The target was a four-helix bundle protein from the Patescibacteria group, possibly one domain of a longer chain. Its site was a mostly helical face that mixed aromatic and aliphatic side chains with several basic ones.

Target sequence: MLSKITSFKDLEIWQEAHGLVLEIYRITKSFPVEEIYGLTSQIRRSAVSVAACIVEGHSRNTTKEFIKFLFDARGSCAETKYHLLLSKDLGYISFEEFENLNNRYEILGKRINSLINSLEKNSN

Starting minibinder, 63 residues: DNEILESLRKLLIKAGELGAVSEADAEELFSKYESGSLSFTEVMKEFQDLSEKKMAEEAAANQ

The predicted pose of the binder on its target:
């Protein structure tokens, strides 16, 4: 049996979540200063939470604990998508920026959900 | 964990290049993670706090 690193789905999901943090930081740099502790802070926090929950869950000793953190990551993914939508509706990001990042979070959420389903099936 | 370490290093370097945090702060955060002083989650929380402080300072300077 290979090490934790051979869980390629876990690594790819985390790498995408991590890369998305950089993109969120890039697009929010130009948000209005009034949002520093509002939307800017909230979207950055939720984006970081996706990556952090995956790492935290991956480091746990049991599949049950891993699944728990993956549920949290999925929730943070949905929260980030809401913040992206709000950012577009307020005119802070373009429709093109919104579509690109929203689609990436949509795919990431589906991958997290697929991993949860796989882990739950193995724990029957 | 070398992969997590390397990915964090790349993120912090890129964040410094983007101006989200100072390059000095990015180097200090990486050192704290590498030495075990901070967990990944703690590093990312401190990273966000530093970035918010920098952004607020820049906003004040641009009045």

The binder's helix 1 lay along target W14, H18 and L22, and its helix 3 ran from target V55 past V48 and R44 to V33. All structures and binding outcomes here were computed predictions, not measurements. Each variant was compared with the parent, the best design up to that point. Residues belong to the binder unless marked as the target's.

The first variant was M44P, in helix 3, where the methionine rested on target V48. In terms of predicted binding, it was far inferior to the parent. No reliable complex emerged. Proline lacks a backbone NH and probably disrupted the helix, besides removing a hydrophobic contact.

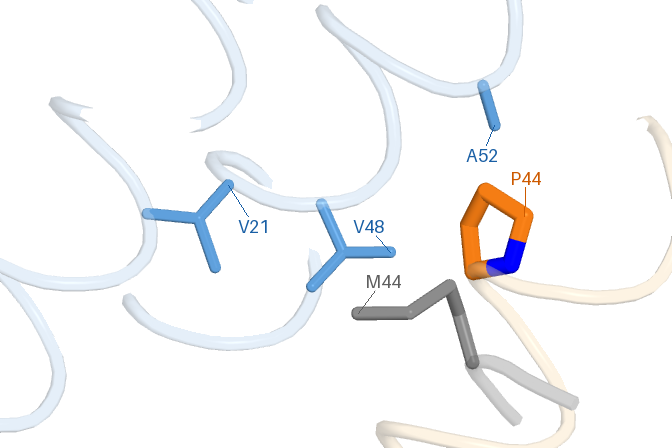
M44P near target V21, V48 and A52, with the old side chain in gray, the new one in orange and target residues in blue. These views use one predicted model apiece and draw its polar contacts as dashes; the description keeps to bonds found in a majority of the models.

F47Y added a hydroxyl to a helix 3 ring that lay against target Y25. Judged against the parent, the modelled hold on the target was much looser. The binder could not be placed with confidence. The hydroxyl may have lacked room or a hydrogen-bond partner.

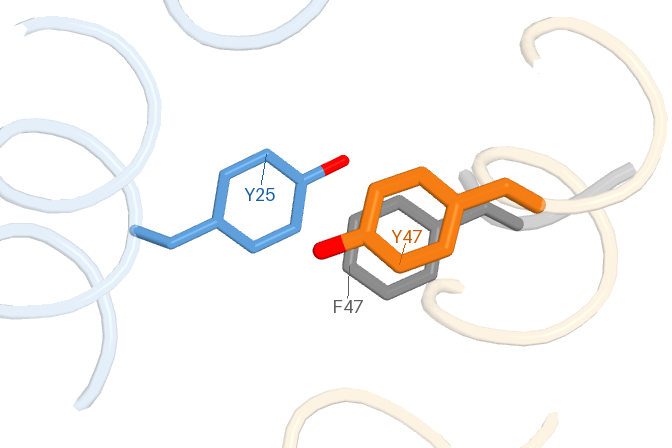
F47Y beside target Y25.

L18I and E52A came together. L18, in helix 1, had a backbone hydrogen bond with target K29; E52, in helix 3, leaned on target Y37 and hydrogen-bonded to target S41. The computed verdict was a roughly equivalent binder, and the parent stayed. I18 kept the bond to K29, while A52 only grazed target I36, Y37 and S41. Q48 shifted toward target V48 and M55 reached target K29, which may have offset the lost contacts.

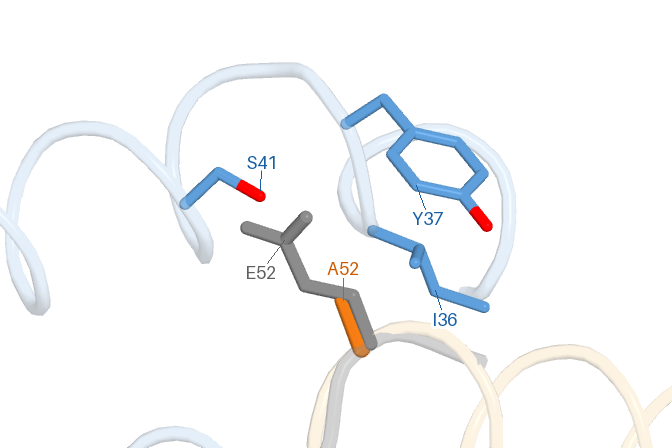
E52A with target I36, Y37 and S41.

L18E put an acid at the position bonded to target K29. Versus the parent, this variant was predicted to be the stronger binder, and it became the new parent. E18 only brushed K29, I4 gained target V55, and several contacts with target H18 disappeared. Attraction to the lysine was a plausible reason, since later models showed a salt bridge, but these contacts alone did not explain the gain.

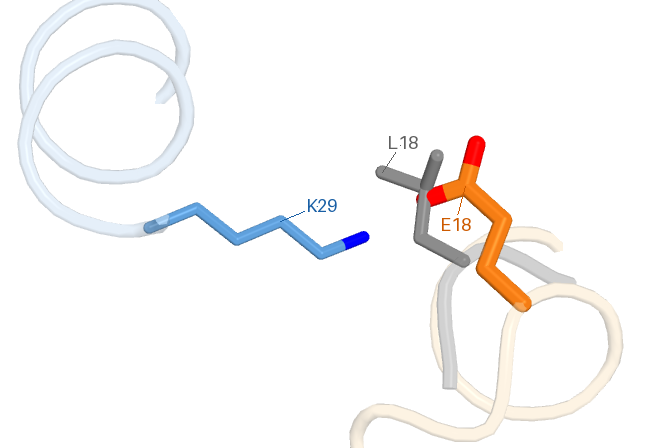
L18E near target K29, with the old binder laid onto the new pose.

A59S changed a helix 3 alanine that sat against target V33. For binding, the prediction put it below the parent. Serine still touched V33, so the cost may have come from setting a hydroxyl against a nonpolar side chain, or from serine's lower helix propensity.

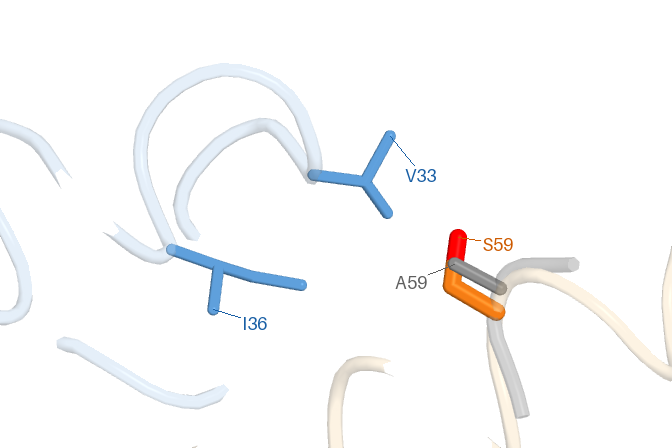
A59S with target V33 and I36.

E18W replaced the glutamate at the edge of target K29 with a large aromatic. The variant's predicted grip was looser than the parent's. The indole lay on target R26, and L11 regained target H18, but these apparently did not repay the loss of negative charge near the lysine.

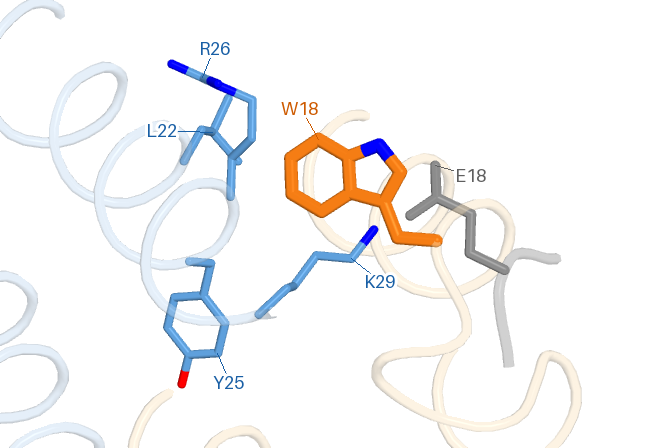
E18W among target L22, Y25, R26 and K29.

E52N shortened and neutralized the side chain that met target Y37 and S41. The modelled verdict was a severely impaired binder, with no trustworthy placement on the target. Alanine had been tolerated here alongside L18I, so losing the glutamate was probably not the whole cause. Asparagine's poor fit to helices may have contributed.

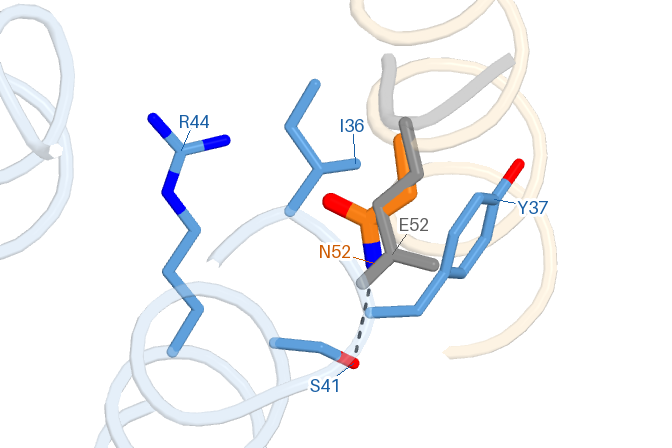
E52N with target I36, Y37, S41 and R44.

D1H altered the N-terminal residue, which made only glancing contact with target H58. Versus the parent, it was expected to bind more weakly. Histidine found no lasting partner on the target. The contacts explained little, though an acid near the start of a helix generally helps stabilize it.

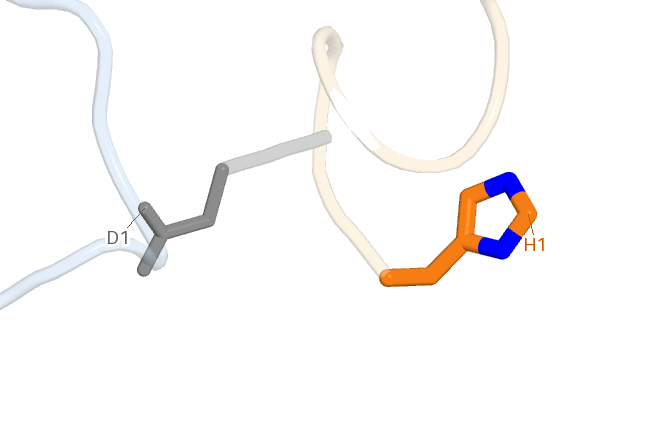
D1H, with the old binder laid onto the new pose and no target residue close enough to draw.

F40Y added a hydroxyl to the helix 3 ring nestled against target W14, A51, A52 and V55. In predicted binding it was superior to the parent, and it was carried forward. Tyrosine kept that packing and hydrogen-bonded to target W14 and H18, while M44 also came against H18. The hydroxyl seemed to suit a hydrophobic patch edged by ring nitrogens.

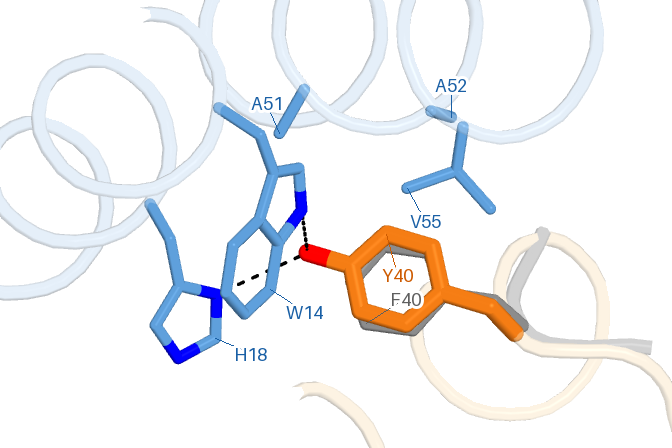
F40Y with target W14, H18, A51, A52 and V55.

A15M lengthened a helix 1 residue that had no consistent contact with the target. Judged against the parent, the computed hold was looser. Methionine just skimmed target L22, and target H18 traded its contact with M44 for one with L11. The extra bulk apparently bought little new packing.

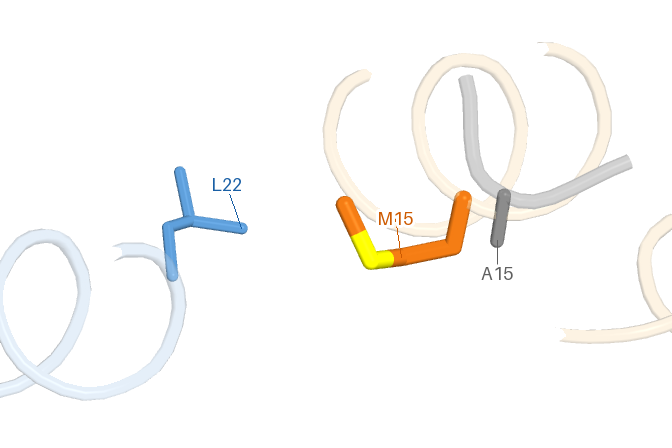
A15M near target L22.

Y40F and Q48G were tried together in helix 3. Y40 had the hydrogen bonds to target W14 and H18; Q48 bonded to target S41 and lay against target R44 and R45. The predicted verdict was about an equal binder, and neither change was kept. F40 lost the bonds and G48 scarcely reached target Y25, but D49 and E52 formed salt bridges with target R45. Since phenylalanine had earlier trailed tyrosine, removing the glutamine may have compensated.

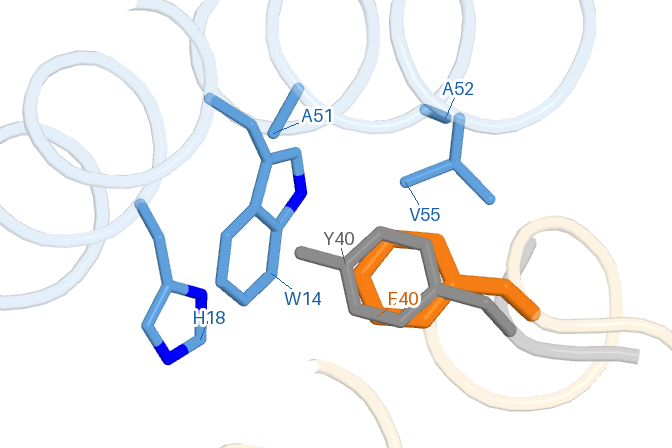
Y40F with target W14, H18, A51, A52 and V55.

Y40W enlarged the ring that linked target W14 and H18. Versus the parent, it was predicted to be a much weaker binder. Tryptophan touched target W14, V48, A51 and A52, but lost both hydrogen bonds and its packing on target H18 and V55. Phenylalanine had managed without the bonds, so the indole's size or shape was the likelier problem.

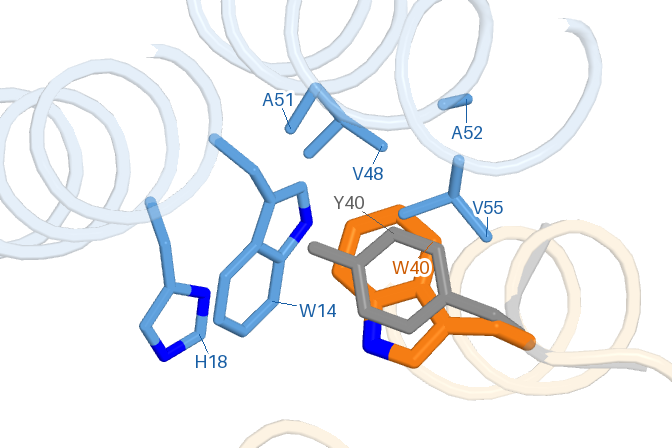
Y40W among target W14, H18, V48, A51, A52 and V55.

S51T added a methyl group to a helix 3 serine that hydrogen-bonded to target R44. In terms of modelled binding, it surpassed the parent and took its place. Threonine kept the bond and also pressed against target Y25, although Q48 lost touch with target R45. The methyl probably filled space beside the aromatic ring while the hydroxyl kept its partner.

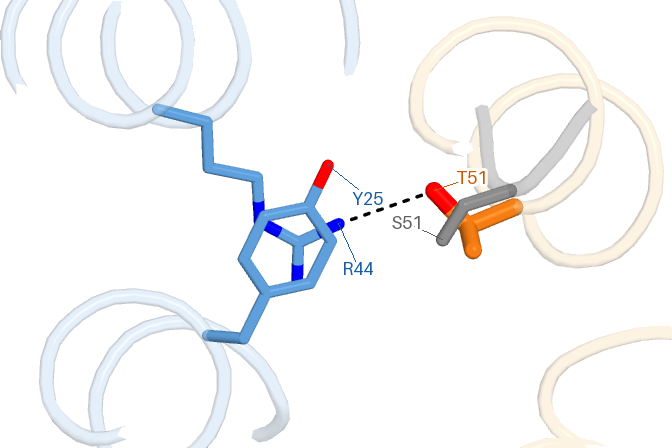
S51T with target Y25 and R44.

A15M was then tried on this parent, where the alanine still stood clear of the target. The predicted hold was again looser. L11 picked up target H18 and Q48 picked up target R45, but methionine itself made no stable contact. Nothing at the interface clearly accounted for the loss.

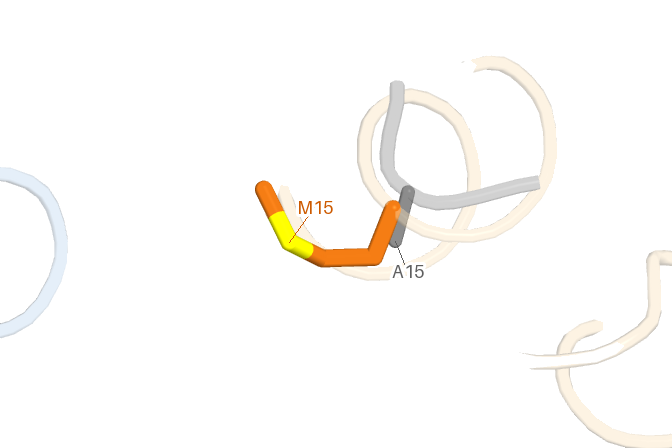
A15M, with no target residue close enough to draw.

L11V shortened a helix 1 leucine that lightly touched target H18 and L22. The computed verdict was a greatly impaired binder. Valine did pack against target L22, so the contacts did not explain the size of the drop. Its shorter, β-branched side chain may have unsettled the helix or the binder's own core.

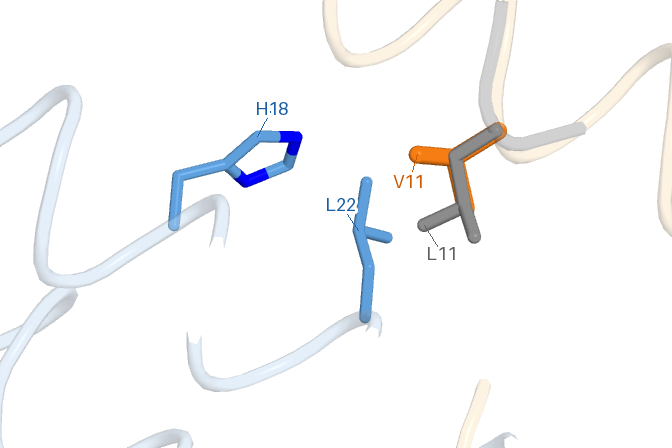
L11V with target H18 and L22.

E18L restored the starting leucine where the glutamate now had a salt bridge with target K29. Versus the parent, this was predicted to be the weaker binder. Leucine made only faint contact with K29, and the lost charge pair was the likely cost, consistent with the earlier L18E result.

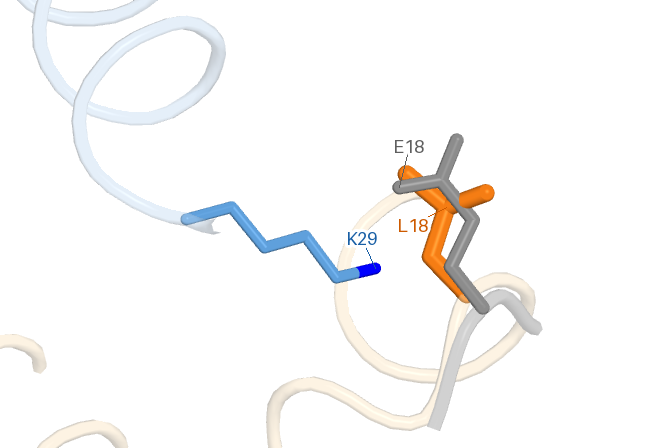
E18L near target K29.

M55N replaced a helix 3 methionine that rested on target I36. Its expected binding was far inferior to the parent's, and no dependable complex was found. A short, polar amide was presumably unable to cover the isoleucine and may also have weakened the helix.

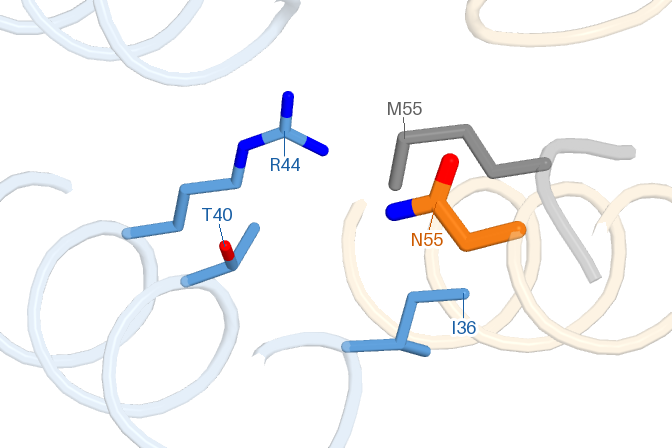
M55N with target I36, T40 and R44.

E18L was paired with Q48L. E18 had the salt bridge to target K29, and Q48 hydrogen-bonded to target S41 and lay against target R44. Judged against the parent, the modelled hold was firmer, and both changes were kept. L48 packed against target R44, R45 and V48, while L18 settled on target Y25 and R26 and regained its backbone bond to K29. S7 and L11 returned to target H18 and K14 to target L22, though T51 lost its bond to target R44. Because E18L alone had done worse on the same parent, Q48L made the difference in this background, probably by covering the valine and the aliphatic stems of the arginines. It was not tested with E18 in place.

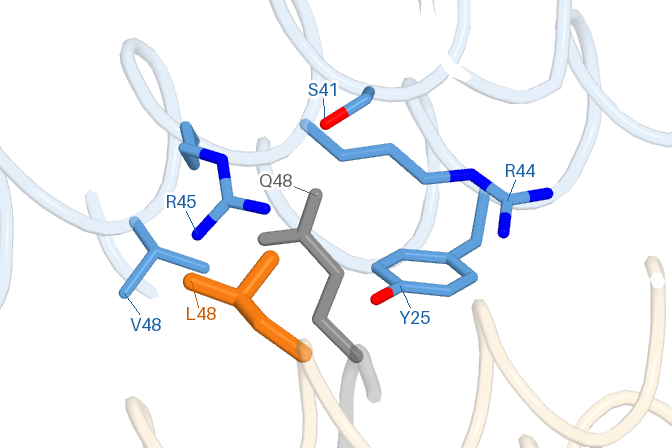
Q48L among target Y25, S41, R44, R45 and V48.

That variant was the best overall. It differed from the start by F40Y, Q48L and S51T, and was predicted to bind far better, with a confidently modelled interface.

Final sequence: DNEILESLRKLLIKAGELGAVSEADAEELFSKYESGSLSYTEVMKEFLDLTEKKMAEEAAANQ

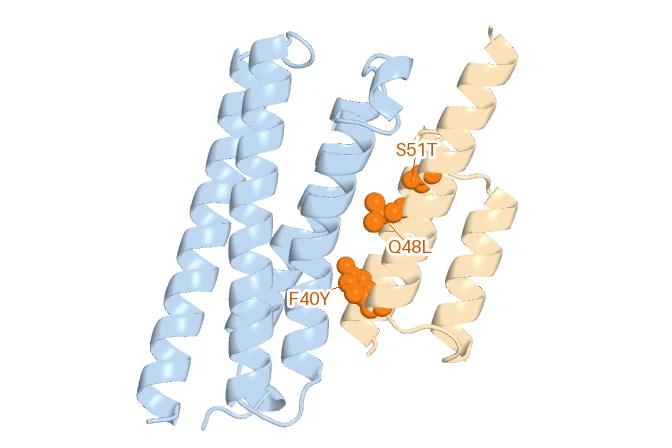
The whole final complex, with the target in pale blue, the binder in pale orange and side chains that differ from the start as orange spheres.

For this target, the predictions favored an interface carried mainly by helix 3. Position 40 did best with tyrosine, which packed on the patch around target W14 and V55 and hydrogen-bonded to target W14 and H18. Leucine suited position 48, over target V48 and the stems of R44 and R45. Threonine at 51 and phenylalanine at 47 covered target Y25. Nonpolar M44, M55 and A59 met target V48, I36 and V33, while E52 reached target Y37, S41 and R45.

In helix 1, the predictions favored leucine at 11 and alanine at 15, with aspartate kept at the N-terminus. Position 18 depended on context: glutamate near target K29 was preferred while 48 was glutamine, but the best design had leucine at both.

The predictions argued most strongly against proline at 44, tyrosine at 47, tryptophan at 40, valine at 11 and asparagine at 52 or 55. Serine at 59 and extra bulk at 15 or 18 were also disfavored. An added hydroxyl helped where it found partners, and added hydrophobic surface helped where it fitted closely against the target.